User: The target is Activator of Hsp90 ATPase AHSA1-like N-terminal domain-containing protein, from Pentapetalae.

Target sequence: MQELLVSVGSSEFSGGKAQIAEVSKCSGDAFLVTVRNKKRVGYTYELTMKIKGEWIVKEEKRMVKGHIDFPEFSFGELDGLQMQVRLSDEKDLSQQDKLQISQDLKLFRQPVHEKLLQFEQELKDR

Starting nanobody binder, numbered sequentially: QVQLQESGGGLEQAGDSLRLSCAASGLTRRRYPMGWFRQAPGKEREFVAYIRGITGRTYYTNSVKGRFTISRDNAKNTVYLQMNSLKPEDTAVYYCARYFPGFDGSDEEDVDYWGQGTQVTVSS

Predicted starting complex, target first:
Amino acid sequence: MQELLVSVGSSEFSGGKAQIAEVSKCSGDAFLVTVRNKKRVGYTYELTMKIKGEWIVKEEKRMVKGHIDFPEFSFGELDGLQMQVRLSDEKDLSQQDKLQISQDLKLFRQPVHEKLLQFEQELKDR
Amino acid sequence: QVQLQESGGGLEQAGDSLRLSCAASGLTRRRYPMGWFRQAPGKEREFVAYIRGITGRTYYTNSVKGRFTISRDNAKNTVYLQMNSLKPEDTAVYYCARYFPGFDGSDEEDVDYWGQGTQVTVSS
């Protein structure tokens, strides 16, 4: 899973660009249960990824770092995927700039969600 | 080790309400699917309701739809069954259940842990 998620790569926004630098936390439980001679797979995980990027703030490039958190997601419940954004080293950023950067980073939800759906499909095909 | 403790059972009259609670203990912070089953004397245990852990999606057996509501309080790690408009046919031992993640439904084989049960008796 970790290598798959780093492969999400980068995203570009009107005011900047960012990429997933690493998976700093990926923990949870996975289960394989046999019911009536059929194997069924389940999991529940939490995930944190470090991000880094550049935004144009007051006509200057500004390096921004932060984290994207997925506090808990489970097999078959990816339609409920929750994401949180945390910025690091945000001194000299206005509240409006922080909000814009955070909104841009929320666009990572969709490509991560698609990778997680691929992961689920691969588990089903075992 | 996960432990499930039901409470709130008792004797009620038809038309009354009762709320069951199921407290989960153990070193778990995951929001597993949870549900309720019930067993009347001389009958097979039957599914009543479940609630998904992440989305909170709920499902009910037909005989309780509109009367029973399953809910959860993640801060207390507790699942509830609000039982309204009780009928004598609701008389049973009610069991709390925790499913494996990603599992749901009326199949007992999808349940990982069971509670001890709490008696609900409804007189006419």

Advisor: All structures and binding changes here are computed, and none is confirmed by measurement.

User: The first candidate changes the binder's tyrosine 32 to tryptophan and proline 101 to leucine. Tyr32 grazes target Asp29 and Thr44, while Pro101 rests against target Phe31, Tyr43 and Thr44. Would it beat the starting template?

Advisor: Probably not; it is predicted to fall far short. No reliable pose emerges. Extra bulk or the loss of proline's rigidity could be responsible.

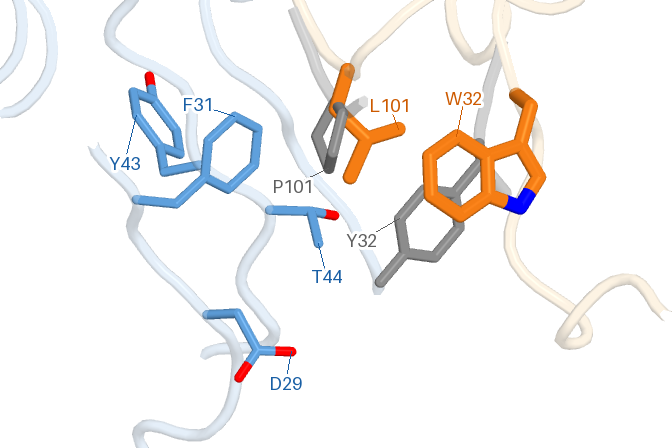
Tyrosine 32 to tryptophan and proline 101 to leucine near target Phe31 and Thr44, with old side chains gray, new ones orange and target residues blue. Dashes in these pictures mark polar contacts in a single prediction; the text counts only contacts that most of the models share.

User: Binder Arg30 lies against target Thr44 and Glu72. Would arginine 30 to threonine be worth keeping?

Advisor: No, predicted binding declines. Its placement is uncertain, but threonine may lack the reach and positive charge that suit this acidic neighborhood.

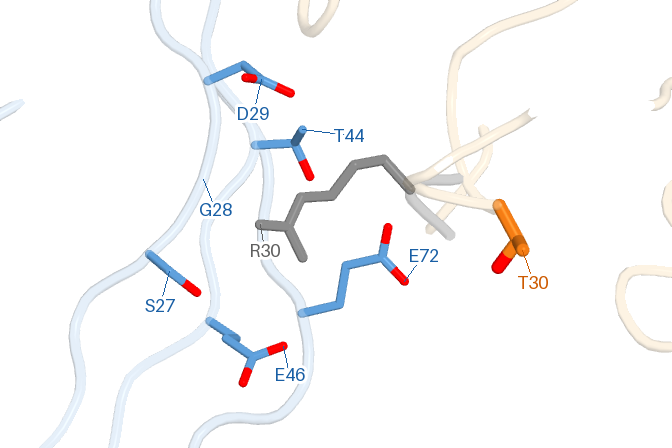
Arginine 30 to threonine near target Thr44, Glu46 and Glu72.

User: Binder Tyr32 skims target Asp29 and Thr44, and binder Phe100 touches target Phe31. Up, down or flat after tyrosine 32 to glycine with phenylalanine 100 to glutamate?

Advisor: Sharply down in the prediction, with no dependable pose. Glutamate may be a poor neighbor for a nonpolar ring, and glycine may loosen CDR1.

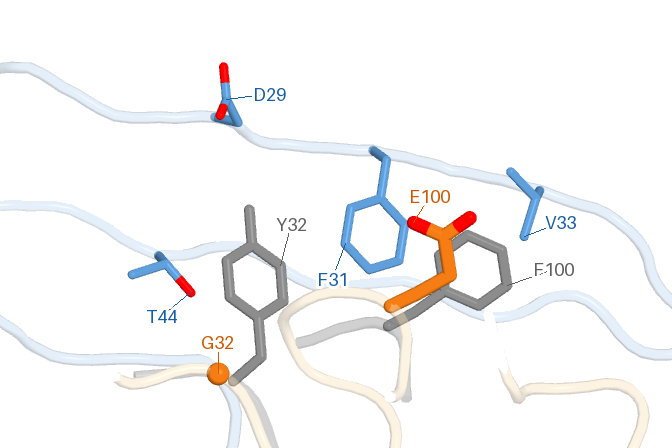
Tyrosine 32 to glycine and phenylalanine 100 to glutamate near target Asp29 and Phe31.

User: Binder Ile54 contacts target Glu72, Phe73 and Glu77, hydrogen-bonding to the last through its backbone. Is isoleucine 54 to leucine worth pursuing?

Advisor: No, it is predicted to bind far worse, and its position is unresolved. The residues are equal in size, so the position of the branch probably matters.

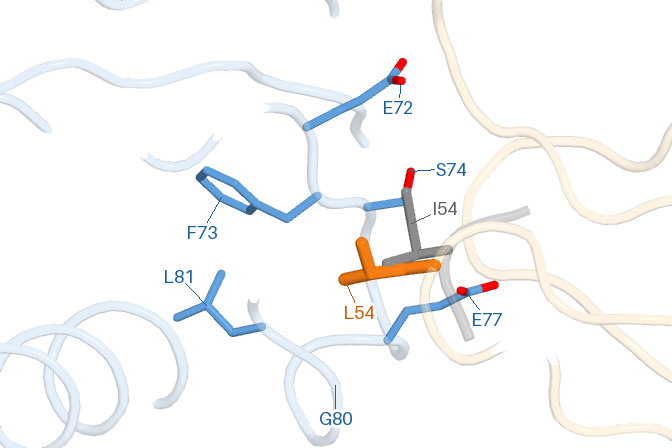
Isoleucine 54 to leucine near target Glu72, Phe73 and Glu77.

User: Binder Phe103 sits against target Val33, Arg40 and Val41. Does phenylalanine 103 to tyrosine damage the interface?

Advisor: Yes, predicted binding suffers. Without a trustworthy pose, I can only infer that the added hydroxyl fits this largely nonpolar spot poorly.

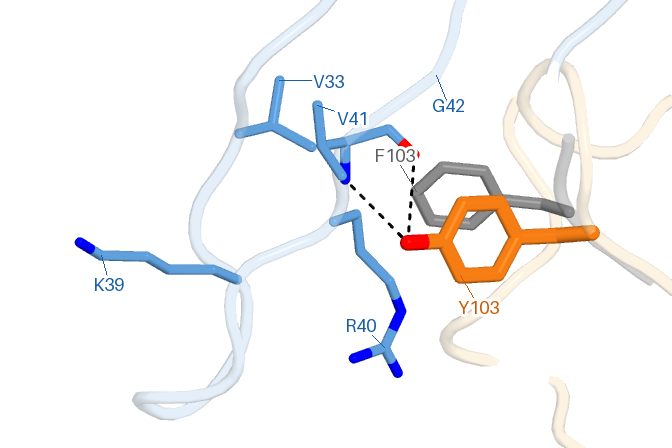
Phenylalanine 103 to tyrosine near target Val33, Arg40 and Val41.

User: True or false: arginine 30 to asparagine, at the binder position touching target Thr44 and Glu72, would favor binding.

Advisor: False; it is predicted to disfavor binding strongly, and no clear pose results. Like threonine, asparagine is short and neutral, suggesting that arginine's length or charge helps.

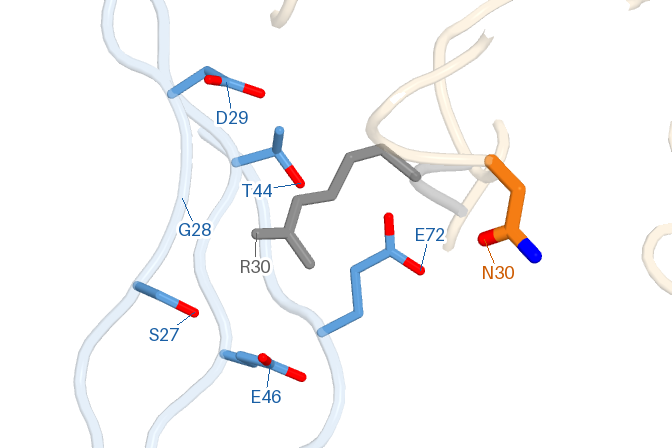
Arginine 30 to asparagine, overlaid on the template's pose, near target Thr44, Glu46 and Glu72.

User: Binder Phe100 leans on target Phe31. Would phenylalanine 100 to leucine beat the template?

Advisor: Most likely, yes, by a large predicted margin, and this becomes the template. Leu100 still touches target Phe31, which binder Phe103 now reaches too. Binder Arg30 gains a salt bridge to target Glu46, while binder Ile54 leaves target Phe73. A smaller side chain that remains hydrophobic may let CDR3 settle more snugly.

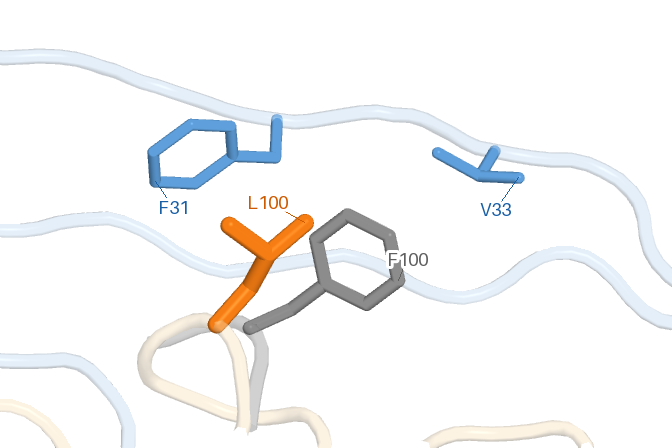
Phenylalanine 100 to leucine near target Phe31 and Val33.

User: Binder Gly53 brushes target Glu77, and binder Thr55 nestles against it with backbone and side-chain hydrogen bonds. Would glycine 53 to tyrosine with threonine 55 to aspartate be worth keeping?

Advisor: No, predicted binding declines steeply, leaving no credible pose. Tyrosine may crowd the loop, and aspartate may repel target Glu77; their effects cannot be separated.

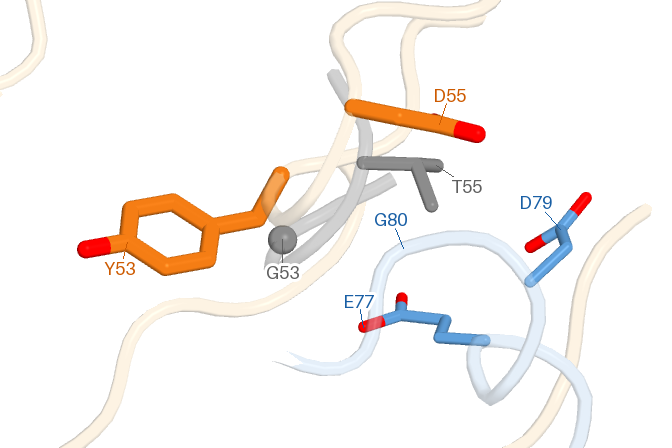
Glycine 53 to tyrosine and threonine 55 to aspartate near target Glu77 and Asp79.

User: Binder Phe103 now touches target Phe31, Val33, Arg40 and Val41, and binder Glu109 forms a salt bridge with target Arg36. Up, down or flat after phenylalanine 103 to tryptophan with glutamate 109 to histidine?

Advisor: Far down, as modelled. Trp103 keeps target Arg40 and hydrogen-bonds to the target's Val41 backbone, but loses Phe31 and Val33. His109 touches target Arg36 without the salt bridge. Binder Tyr32 and Ile54 gain contacts, but these apparently cannot offset the lost packing or charge pairing.

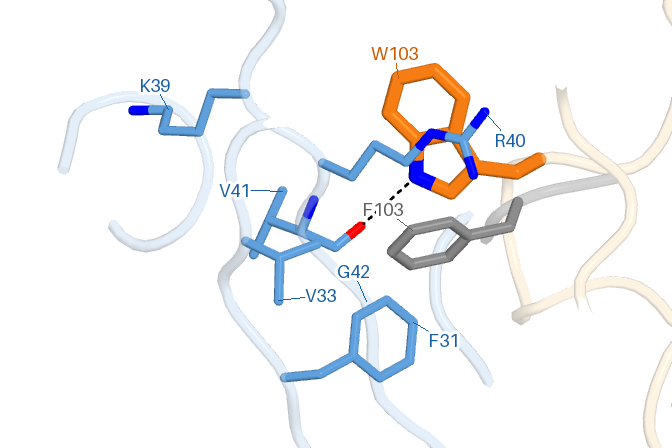
Phenylalanine 103 to tryptophan near target Phe31, Val33, Arg40 and Val41.

User: Binder Thr55 both presses against target Glu77 and hydrogen-bonds to it. Is threonine 55 to serine worth pursuing?

Advisor: No, it is expected to bind much worse. Ser55 preserves the hydrogen bonds but loses the packing, so threonine's methyl group probably supplies contact or steadies the loop.

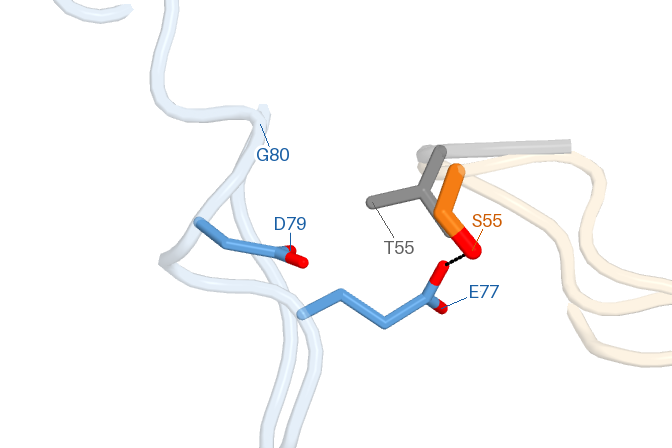
Threonine 55 to serine near target Glu77 and Asp79.

User: Binder Arg31 holds target Glu72 through packing, a salt bridge and a backbone hydrogen bond. Does arginine 31 to tryptophan damage the interface?

Advisor: Yes, predicted binding suffers badly. The pose is uncertain. Tryptophan removes the charge, and its broad double ring may be hard to accommodate.

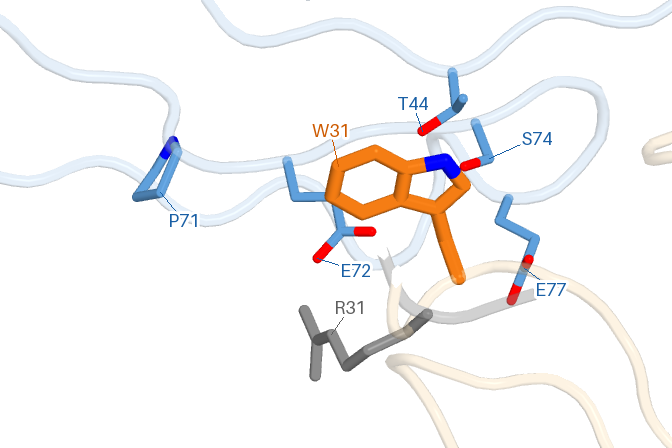
Arginine 31 to tryptophan, overlaid on the template's pose, near target Glu72 and Ser74.

User: Binder Arg29 has no lasting target contact in this template. True or false: arginine 29 to glycine would favor binding.

Advisor: False; predicted binding falls heavily. Gly29 makes no stable contact either, but binder Arg30 loses its salt bridge to target Glu46, and binder Pro101 leaves target Tyr43. The effect seems indirect, perhaps through a more flexible CDR1.

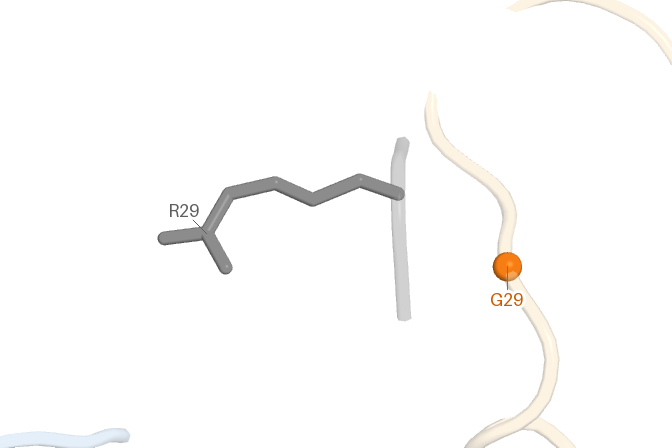
Arginine 29 to glycine, with the old binder overlaid on the new pose and no target residue close enough to draw.

User: Binder Ile54 touches target Glu72 and Glu77, and both it and binder Thr55 hydrogen-bond to that Glu77. Would isoleucine 54 to leucine with threonine 55 to serine beat the template?

Advisor: Probably not; it is predicted to fall far short, with no settled pose. Each mutation also fares poorly alone, and both remove a branch next to the backbone that may shape CDR2.

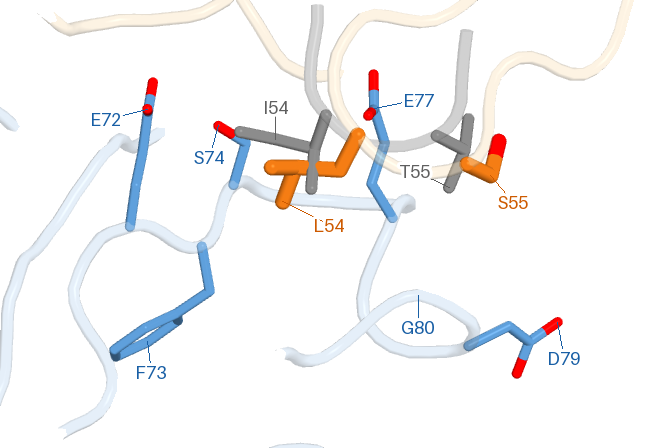
Isoleucine 54 to leucine and threonine 55 to serine near target Glu72 and Glu77.

User: Binder Arg31 has its salt bridge to target Glu72, and binder Ile54 meets target Glu72 and Glu77. Would arginine 31 to asparagine with isoleucine 54 to valine be worth keeping?

Advisor: No, computed binding declines greatly. Asn31 trades the salt bridge for a hydrogen bond, Val54 keeps isoleucine's partners, and binder Phe103 slips off target Phe31. Smaller side chains may fill the interface less well, but the contacts do not show which mutation is responsible.

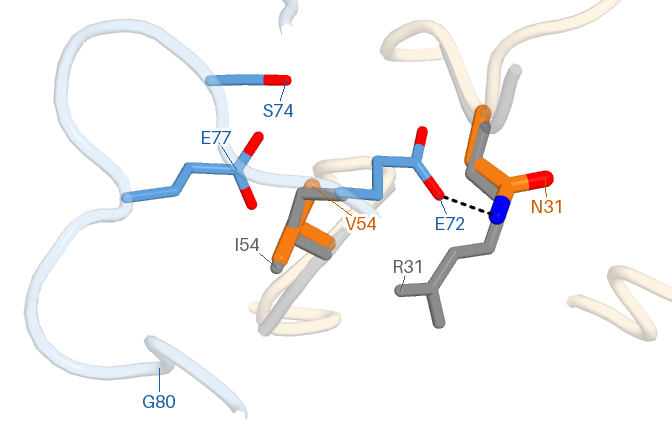
Arginine 31 to asparagine and isoleucine 54 to valine near target Glu72 and Glu77.

User: Binder Arg31 and Asp110 form salt bridges with target Glu72 and Arg40, respectively. Up, down or flat after arginine 31 to tyrosine with aspartate 110 to tyrosine?

Advisor: Up, in the prediction, so both mutations enter the template. Those salt bridges go, but Tyr31 keeps the packing and backbone hydrogen bond with target Glu72, and Tyr110 lies across target Val33, Val35 and Arg40.

Elsewhere, binder Arg29 reaches target Glu72, and binder Arg30 loses target Thr44 and Glu46. Binder Arg52 gains a salt bridge to target Glu77 and shifts its hydrogen bond from the target's Gly76 backbone to that of Phe75. Covering the valines plausibly helps, though neither mutation is tested alone.

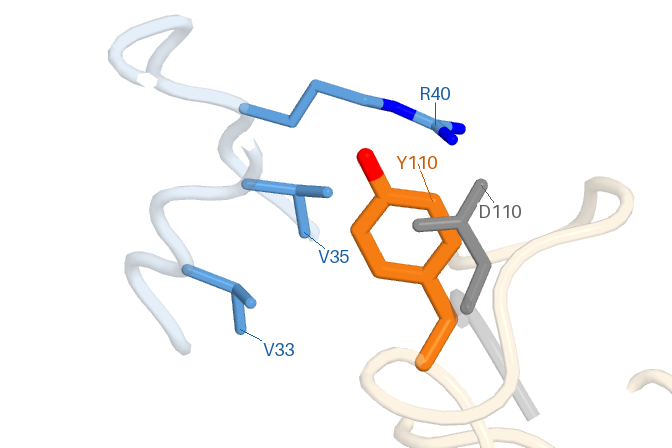
Aspartate 110 to tyrosine near target Val33, Val35 and Arg40.

User: Binder Ile54 now fits against target Phe73, Ser74, Glu77 and Gly80. Binder Arg57 bonds to the target's Gly76 backbone and pairs with target Asp79. Is isoleucine 54 to glutamate with arginine 57 to isoleucine worth pursuing?

Advisor: No, it is predicted to bind far worse. Glu54 gains hydrogen bonds to target Ser74 but sits near the like charges of target Glu72 and Glu77. Ile57 makes no persistent contact. Both mutations probably weaken the charge match with this acidic loop.

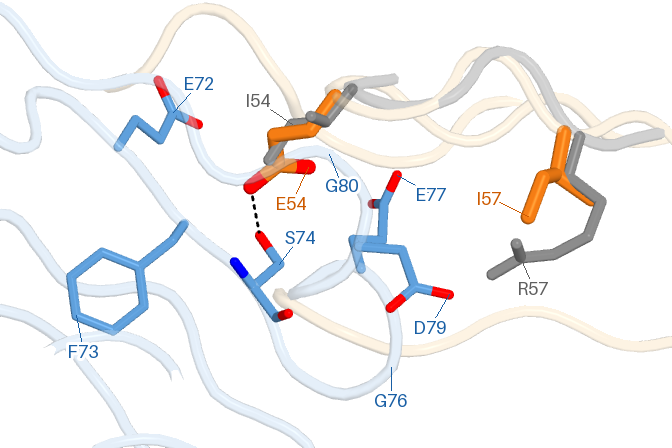
Isoleucine 54 to glutamate and arginine 57 to isoleucine near target Ser74, Glu77 and Asp79.

User: Binder Pro101 touches target Phe31 and shares a backbone hydrogen bond with target Tyr43. Binder Asp104 grips target Arg40 with a salt bridge and a backbone hydrogen bond. Does proline 101 to leucine with aspartate 104 to glutamate damage the interface?

Advisor: Yes, predicted binding suffers severely, and no firm pose emerges. Losing proline may relax CDR3, or the longer glutamate may misplace its charge.

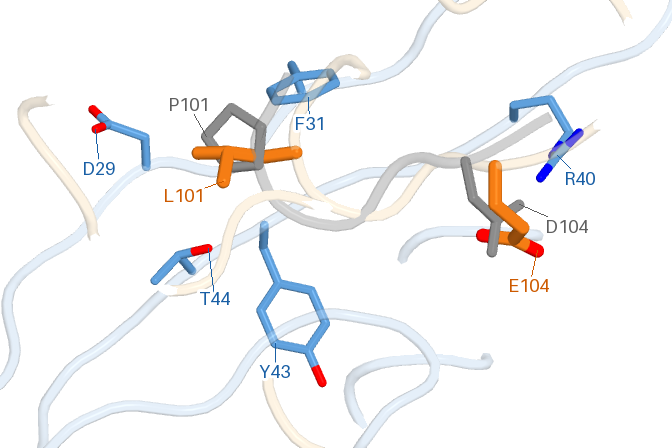
Proline 101 to leucine and aspartate 104 to glutamate near target Phe31, Arg40 and Tyr43.

User: Binder Arg52 bonds to the target's Phe75 backbone and forms a salt bridge with target Glu77. True or false: arginine 52 to glutamate would favor binding.

Advisor: False; it is predicted to disfavor binding greatly. Glu52 loses both bonds and faces the negative charge of target Glu77. Binder Gly53, Pro101 and Tyr110 pick up contacts, but binder Thr55, Pro101 and Asp104 lose hydrogen bonds. Charge repulsion probably unsettles the wider interface.

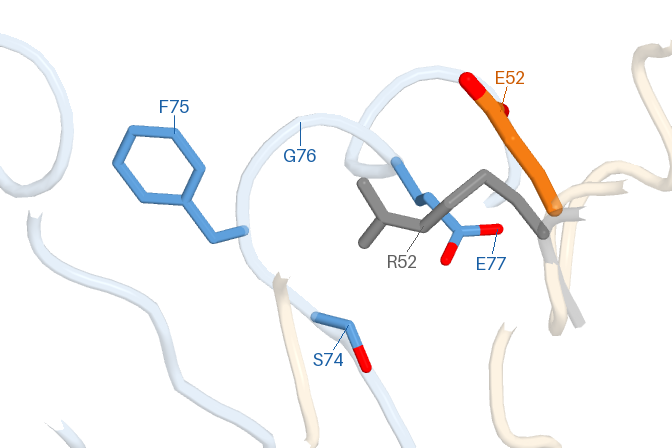
Arginine 52 to glutamate near target Phe75 and Glu77.

User: Which design comes out best overall?

Advisor: The template carrying phenylalanine 100 to leucine, arginine 31 to tyrosine and aspartate 110 to tyrosine. It is predicted to bind far better than the start, with a confidently modelled interface.

Its sequence: QVQLQESGGGLEQAGDSLRLSCAASGLTRRYYPMGWFRQAPGKEREFVAYIRGITGRTYYTNSVKGRFTISRDNAKNTVYLQMNSLKPEDTAVYYCARYLPGFDGSDEEYVDYWGQGTQVTVSS

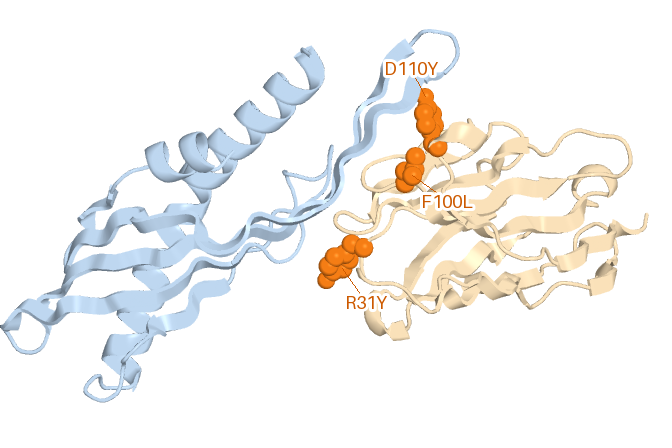
The final complex, with the target pale blue, the binder pale orange and side chains that differ from the start as orange spheres.

User: What does this target want from a binder?

Advisor: Over the target's strands, around Phe31, Val33 and Val35, the predictions favor closely fitted nonpolar surfaces from CDR3: Leu100, Pro101, Phe103 and Tyr110. Binder Asp104 and Asp107 supply negative partners for target Arg40 and Arg36.

At the target's acidic loop, from Glu72 to Asp79, they favor positive charge at binder Arg52 and Arg57, with the particular shapes of binder Ile54 and Thr55. In CDR1, they favor keeping Arg29 and Arg30, and they accept Tyr31 against target Glu72, at least alongside Tyr110.

They disfavor acidic side chains in CDR2, larger rings at binder position 103, and glycine at binder position 29. Even conservative mutations at binder positions 54 and 55 carry large predicted costs, so similar chemistry is no substitute for the same shape.